Client: The target is a DUF3253 domain-containing protein from Ruficoccus.

Target sequence: MDEAKMRRVIFGVTRERGESGTACPSDAARKISPYKWRALMPQIIGAARRMAADGEIVMVQNGQPVDPATAKGAFRLRLPPGKF

Starting nanobody, numbered sequentially along the chain: DVQLQESGGGLVQAGGSLRLSCAASGSINSFLLTGWWRQAPGKEREFVARIFKGGSTKLADSVKGRFTISIDSAENTLALQMNRLKPEDTAVYYCFAMSSDVYWGQGTQVTVSS

This is the structural model for those sequences.
């Protein structure tokens, strides 16, 4: 699937949650394919982690920002400070 | 509660250097993500750099190779070293710190003359 499209959808669902809200990566997958979203999850999670490494989005665990280089396990997404 | 205060801004000739500091009212190491944004007159604010507590950094493409972001635990500050400054770096620079909430400084003016 197109990396640019994945990034746009990921940012879009995250932006819909506002400055202080969070989105799940599955929100993006469901927007792209309501019927096959689970199959898209590895690609969406990978794109989200690359976006976080690039500073375009913030990965969150337990309400806290986490470093995409070291964080493991499930995460949510939040807009970076100053961007929304 | 948390207060951030920038310092180190000013007027500098193109090609020069400045070091910005951001002091927190508490410990800077209590924040998992800190960084800098800037805003030039008439422009939208622009990401500059961020650093995670563990040392992982990201800089904007426009400043890579010229700016360095770091945390100075001994001084309890977030720092931005700005080298080879250009007139287009002229802006108000804001630090931010994030944990569960996001805190911003008041801004410090950097003016780069030709």
């Amino acid at each position: 699937m197109d990396e640019a499209k994945m990034r746009r959808v990921i940012f879009g669902v995250t932006r819909e949650r506002g400055e202080s809200g969070t989105a799940c990566p599955s929100d993006a997958a469901r927007k792209i394919s309501p019927y096959k979203w689970r199959a898209l999850m590895p690609q969406i999670i990978g794109a989200a982690r690359r976006m976080a490494a690039d500073g375009e989005i913030v990965m969150v665990q337990n309400g806290q920002p986490v470093d995409p280089a070291t964080a493991k396990g499930a995460f949510r997404l939040r807009l970076p400070p100053g961007k929304f | 509660d948390v207060q951030l205060q920038e310092s180190g801004g000013g007027l500098v000739q193109a090609g020069g250097s400045l070091r910005l500091s951001c002091a927190a009212s508490g410990s800077i190491n209590s924040f998992l993500l800190t960084g800098w944004w800037r805003q030039a007159p008439g422009k939208e604010r622009e990401f500059v750099a961020r650093i995670f507590k563990g040392g992982s950094t990201k800089l904007a493409d426009s400043v890579k190779g010229r700016f360095t972001i770091s945390i100075d635990s001994a001084e309890n500050t977030l720092a931005l070293q700005m080298n080879r400054l250009k007139p287009e770096d002229t802006a108000v620079y804001y630090c931010f710190a994030m944990s569960s909430d996001v805190y911003w400084g008041q801004g410090t003016q950097v003016t780069v003359s030709s």

Consultant: All structures and binding effects discussed here are computed predictions, not measurements.

Client: Briefly, what does F52L+S99T in the binder do to binding?

Consultant: It sharply impairs predicted binding, and the variant has no reliable placement on the target. In the starting design, CDR2's Phe52 lies against target Pro65, Val66, Asp67 and Pro68, while CDR3's Ser99 only grazes the target. Losing the ring is the likelier cause, though the edits come together. The starting design remains the current lead.

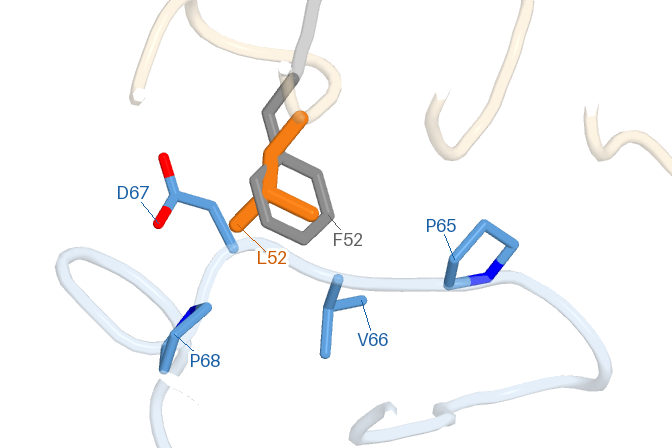
F52L laid onto the earlier pose near target Pro65 to Pro68, with the old side chain gray, the new one orange and target residues blue. The close-ups each come from a single predicted structure, whose polar contacts are dashed; the description keeps to bonds found in a majority of the models.

Client: Is the L32S+K58Q variant a stronger or weaker binder than the current lead?

Consultant: Neither, it is predicted to be about on par. In CDR1, Leu32 packs against target Gln64 and Pro65; serine keeps the proline contact and hydrogen-bonds to Gln64. In CDR2, Lys58 rests on target Asp54, whereas glutamine bonds to the backbone of Ala52 and Ala53. The new bonds bring no net gain, and neither edit is kept.

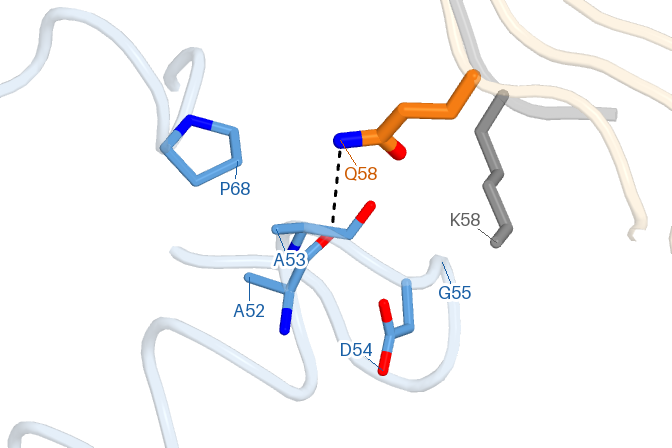
K58Q with target Ala52, Ala53, Asp54 and Gly55.

Client: Is it true that R50K would leave binding unaffected?

Consultant: No, predicted binding drops steeply, with no trustworthy pose. CDR2's Arg50 hydrogen-bonds to the backbone of target Ala53. Lysine preserves the charge, so arginine's reach or its flat guanidinium group probably matters.

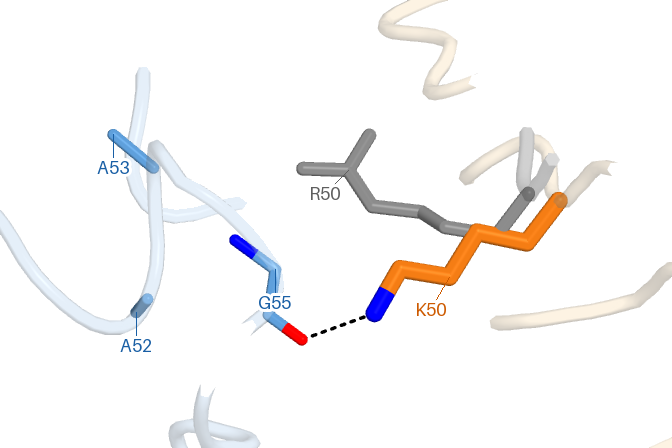
R50K with target Ala52, Ala53 and Gly55.

Client: What does L32Y+S99T do to binding?

Consultant: It improves predicted binding and becomes the current lead. Tyr32 covers target Gln64 and Pro65 as leucine does, perhaps more fully, and Thr99 stays at the fringe. Binder Met98 gains packing on target Val58, and binder Lys58 trades packing on target Asp54 for a bond to its backbone, though framework Trp37 loses its bond to target Pro81. Neither edit can take sole credit.

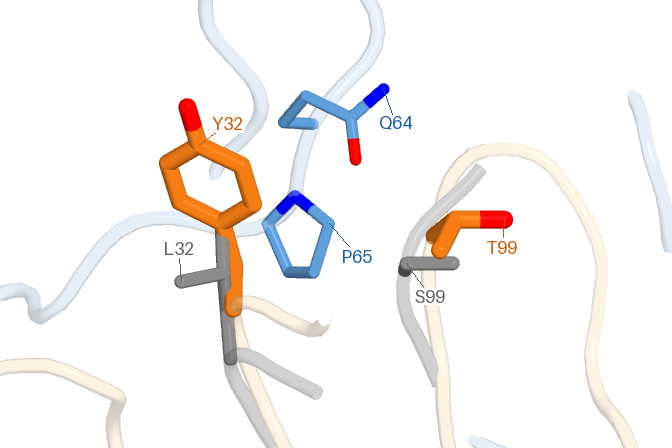
L32Y+S99T with target Gln64 and Pro65.

Client: Is F52H+S56A stronger or weaker than that lead?

Consultant: Much weaker, as modelled, and its placement is uncertain. In the lead, Phe52 covers target Val66 to Pro68, and CDR2's Ser56 hydrogen-bonds to target Asp67. Histidine is smaller and more polar than phenylalanine, and alanine has no hydroxyl, so either could be responsible.

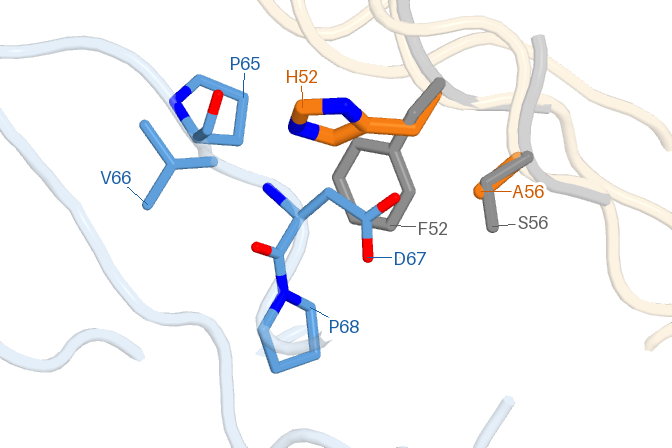
F52H+S56A laid onto the earlier pose near target Pro65 to Pro68.

Client: Would S56R+F96L leave binding unaffected?

Consultant: No, binding is expected to fall heavily, and no dependable pose emerges. Arginine could in principle pair with target Asp67, but may be too long for the space Ser56 occupies. Meanwhile, CDR3's Phe96 gives up the ring it sets against target Phe84.

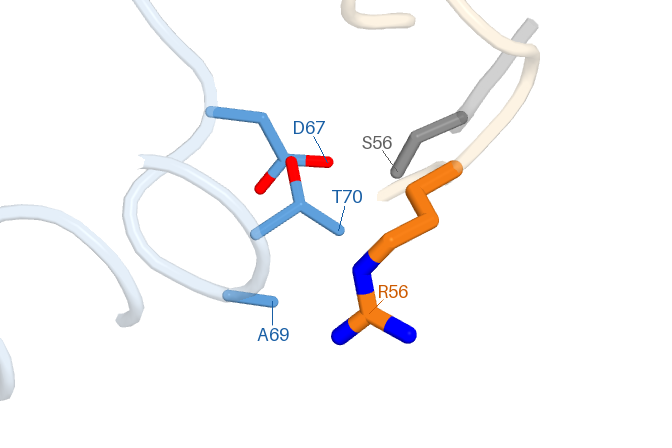
S56R with target Asp67, Ala69 and Thr70.

Client: Briefly, K58I+F96V and binding?

Consultant: The pair badly impairs predicted binding, leaving the docking unresolved. Isoleucine cannot reproduce Lys58's bond to the backbone of target Asp54, and valine offers target Phe84 far less surface than Phe96 does. Their effects can't be separated here.

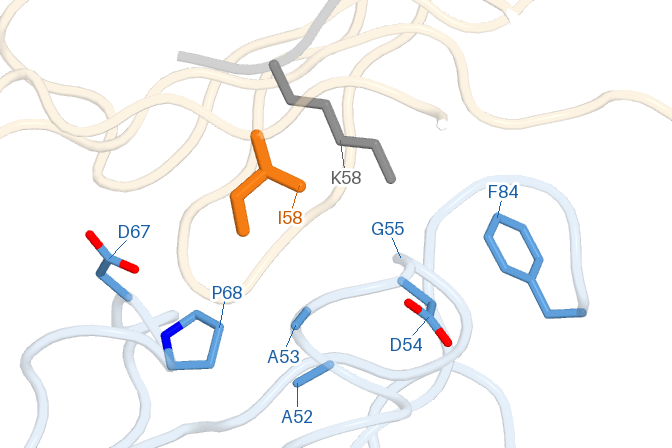
K58I with target Ala52 to Gly55, Asp67, Pro68 and Phe84.

Client: Is K58Q alone stronger or weaker than the current lead?

Consultant: It is predicted to be far weaker. Glutamine again bonds to the backbone of target Ala52 and Ala53, in place of Asp54. Binder Trp37 loses target Phe84, and binder Met98 loses target Val58, suggesting a shift that loosens packing. The same edit is tolerated alongside L32S in the starting design, so its effect appears to depend on context.

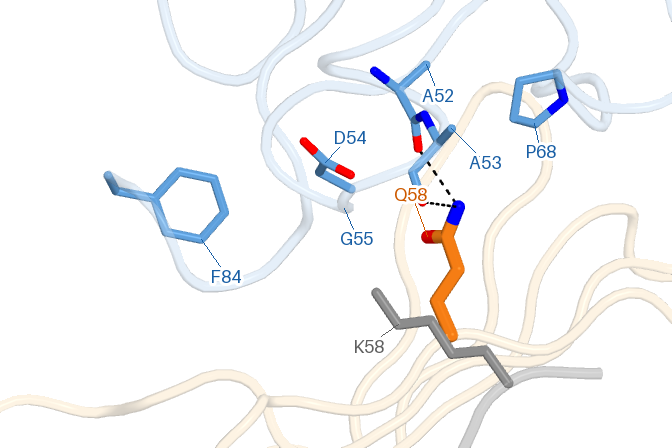
K58Q with target Ala52 to Gly55, Pro68 and Phe84.

Client: Is it true that K58I alone would make no difference?

Consultant: No, computed binding drops a long way. Isoleucine packs on target Ala53 without the bond to Asp54, and binder Met98 again loses target Val58. New contacts elsewhere, including Trp37's restored bond to target Pro81, don't compensate. Lysine's length or charge may suit this spot beside an acidic residue.

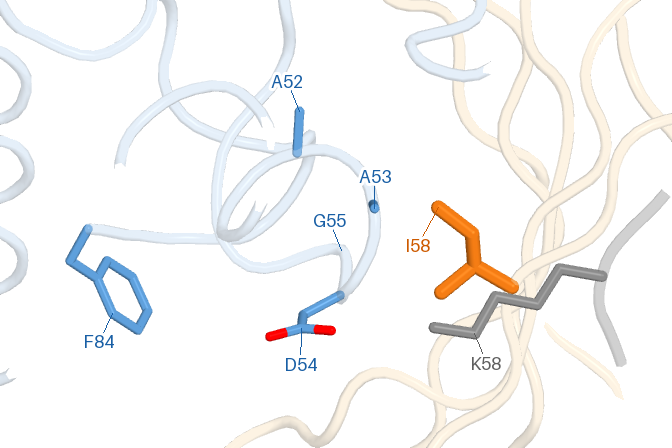
K58I with target Ala52 to Gly55 and Phe84.

Client: What about M98V+S100E?

Consultant: It greatly impairs predicted binding, and no pose is convincing. In CDR3, Met98 spans target Val58, Pro65 and Arg78, which short, branched valine probably cannot do. Ser100 bonds to target Arg78 through its backbone; offering that arginine a glutamate doesn't rescue the pair.

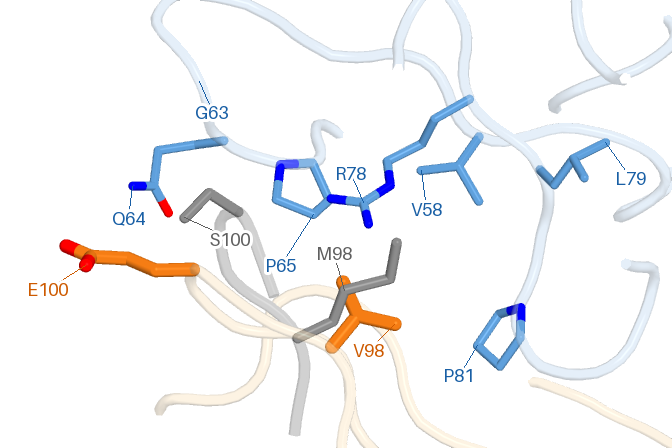
M98V+S100E with target Val58, Pro65, Arg78 and Pro81.

Client: Is Y32W+F96V stronger or weaker?

Consultant: Far weaker in the prediction, without a settled pose. Tryptophan puts more bulk where Tyr32 meets target Gln64 and Pro65, while valine removes the ring facing target Phe84. F96V also appears in an earlier setback, so this says little about tryptophan itself.

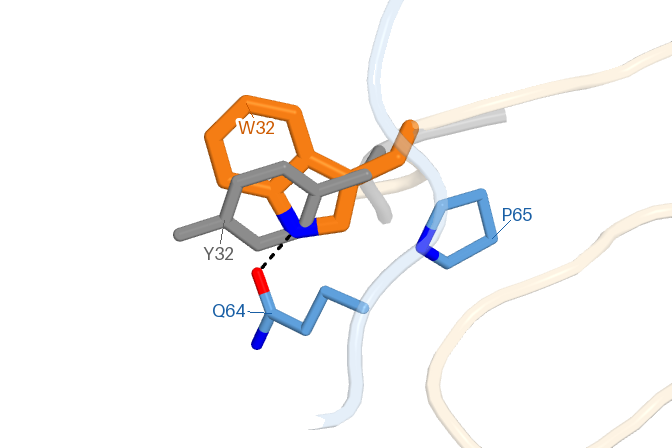
Y32W with target Gln64 and Pro65.

Client: Would binding be unchanged by F96L+M98Q?

Consultant: No, predicted binding falls sharply, and the complex can't be placed with confidence. Leucine shrinks the surface Phe96 presents to target Phe84. Glutamine roughly matches Met98's length but brings a polar amide to target Val58 and Pro65. Both plausibly weaken hydrophobic packing.

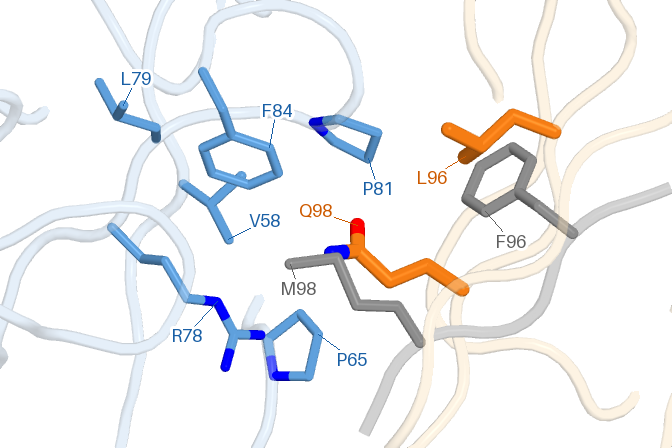
F96L+M98Q with target Val58, Pro65, Arg78, Pro81 and Phe84.

Client: Briefly, F52L by itself?

Consultant: It severely impairs predicted binding, again with no reliable pose. This isolates the loss of Phe52's ring from target Val66, Asp67 and Pro68. Leucine is hydrophobic too, so that stretch seems to need a broad, flat face.

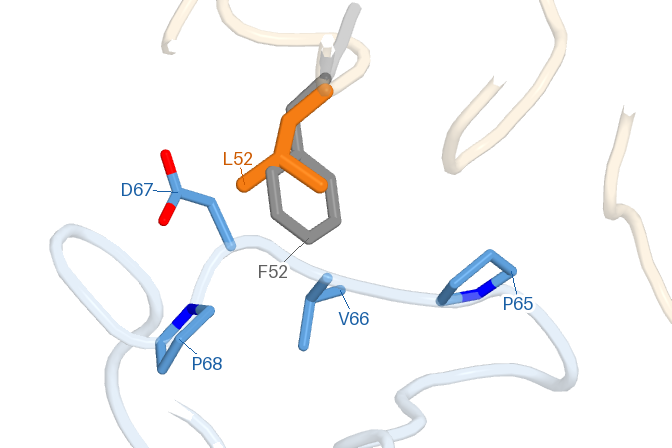
F52L laid onto the earlier pose near target Pro65 to Pro68.

Client: Is T99Y+S100D stronger or weaker than the current lead?

Consultant: Much weaker, as computed. Tyr99 only brushes target Gly63 to Pro65, and Asp100 keeps serine's backbone bond to target Arg78 without adding a salt bridge. Binder Trp37 loses packing on target Phe84, and Met98 on target Val58, so the cost may lie in how the whole nanobody sits.

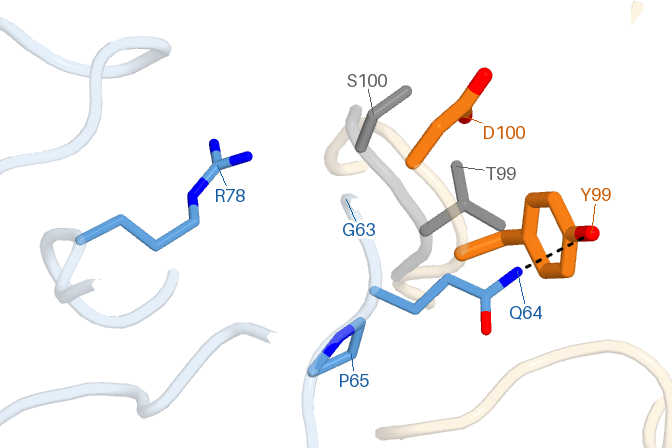
T99Y+S100D with target Gly63, Gln64, Pro65 and Arg78.

Client: Is it true that Y32N would leave binding unaffected?

Consultant: No, predicted binding rises, and this becomes the current lead. Where tyrosine only packs on target Gln64 and Pro65, asparagine packs on Pro65 and hydrogen-bonds to its backbone. A small amide appears to suit this exposed loop backbone. Binder Lys58 loses its bond to target Asp54, so that bond alone is unlikely to explain lysine's value.

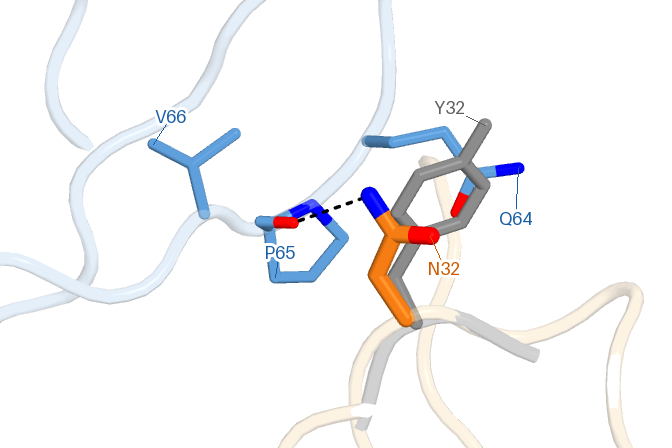
Y32N with target Gln64, Pro65 and Val66.

Client: What does S100L+D101E do to binding?

Consultant: It improves predicted binding, and both edits join the current lead. Position 100 exchanges its backbone bond to target Arg78 for leucine packing on target Val60 and Gly63. Position 101 stays marginal, skimming target Ser20 instead of Arg78. Binder Ser30 and Asn32 gain backbone bonds to target Gln64, and Met98 gains packing on target Pro81. Leucine's hydrophobic contact is the likelier driver, although it isn't tested alone.

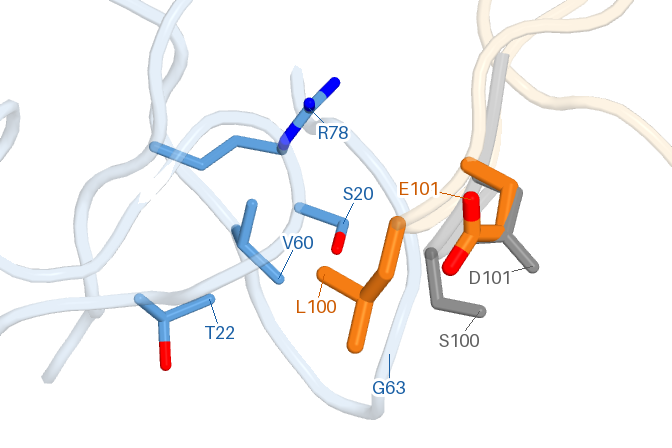
S100L+D101E with target Ser20, Val60, Gly63 and Arg78.

Client: Is S30G+R50K stronger or weaker than that?

Consultant: It is modelled as far weaker. In CDR1, glycine preserves Ser30's backbone bond to target Gln64. Arg50 by now packs on target Phe84, whereas lysine just grazes Ala52 and Gly55. Binder Leu33, Trp37 and Phe47 lose Phe84 too, suggesting that arginine helps hold this cluster together. That fits the earlier result for R50K alone.

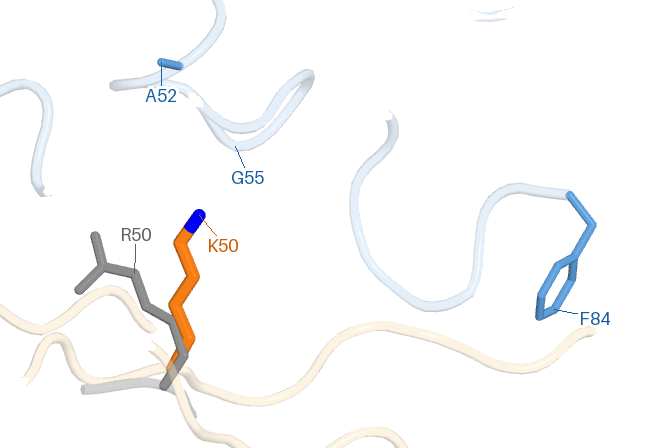
R50K with target Ala52, Gly55 and Phe84.

Client: Would T99I+L100N leave binding as it is?

Consultant: No, a large drop is predicted. Ile99 is as peripheral as threonine. Asn100 regains the backbone bond to target Arg78 but gives up leucine's packing on Val60 and Gly63. Binder Ser30 and Asn32 also lose their backbone bonds to target Gln64, though Asn32's side chain bonds to it instead. This supports a hydrophobic residue at 100, without clearing Ile99.

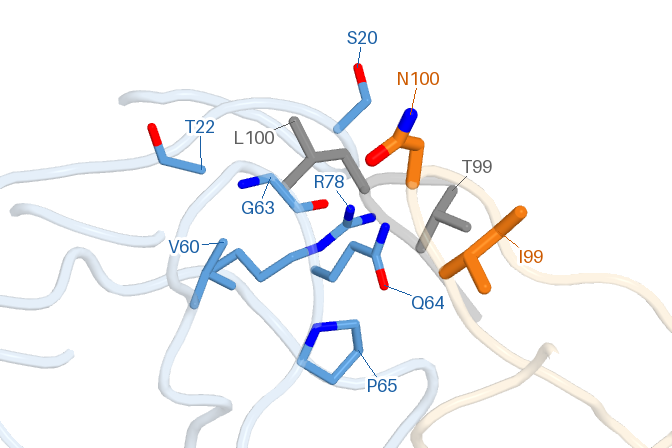
T99I+L100N with target Val60, Gly63, Gln64 and Arg78.

Client: Briefly, N32V+T99Y and binding?

Consultant: The pair strongly impairs predicted binding. Valine keeps the packing on target Pro65 but loses Asn32's bonds to Gln64 and the Pro65 backbone. Tyr99 now packs on target Gln64, while binder Ser30 loses its bond there, and Leu33 and Trp37 lose target Phe84. Either the missing amide or the bulky tyrosine could be the cause.

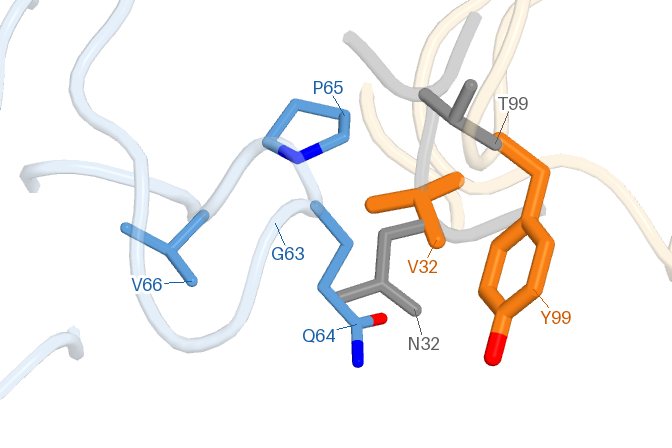
N32V+T99Y with target Gly63, Gln64, Pro65 and Val66.

Client: Which design is best overall?

Consultant: The one carrying L32N+S99T+S100L+D101E relative to the start. It is predicted to bind far better than the starting nanobody, with a confidently modelled interface.

Final sequence: DVQLQESGGGLVQAGGSLRLSCAASGSINSFNLTGWWRQAPGKEREFVARIFKGGSTKLADSVKGRFTISIDSAENTLALQMNRLKPEDTAVYYCFAMTLEVYWGQGTQVTVSS

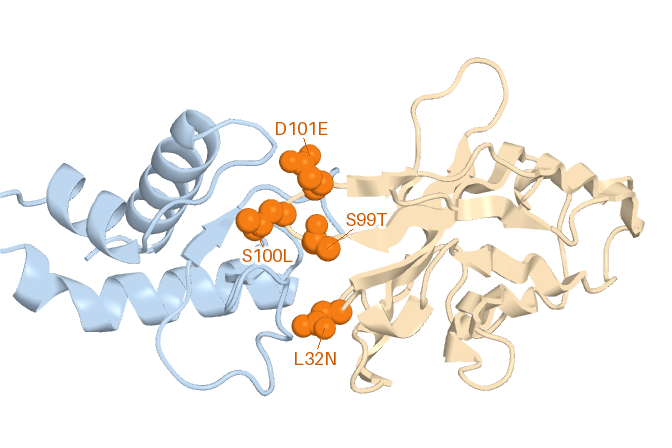
The whole final complex, with the target pale blue, the binder pale orange and side chains that differ from the start as orange spheres.

Client: So what does this target want from a binder?

Consultant: The predictions favor gripping two regions. Along the target's Gly63 to Pro68 loop, they favor a small hydrogen-bonding amide at binder position 32, phenylalanine at 52 and leucine at 100, which also reaches target Val60. Ser56 supplies a hydroxyl to target Asp67. Near the target's C-terminus, binder Leu33, Trp37, Phe47, Arg50, Lys58 and Phe96 surround Phe84, while Trp37, Val102 and Trp104 meet Pro81. Long, nonpolar Met98 bridges both regions.

The clearest things to avoid are lysine at 50, leucine at 52, and isoleucine or, depending on context, glutamine at 58. Smaller residues at 96, short or polar ones at 98, replacements for Ser56, tyrosine at 99 and acidic residues at 100 also look unfavorable, though that evidence comes only from paired edits. Extra hydrogen bonds are no guarantee of improvement: the predictions favor those that leave the surrounding packing intact.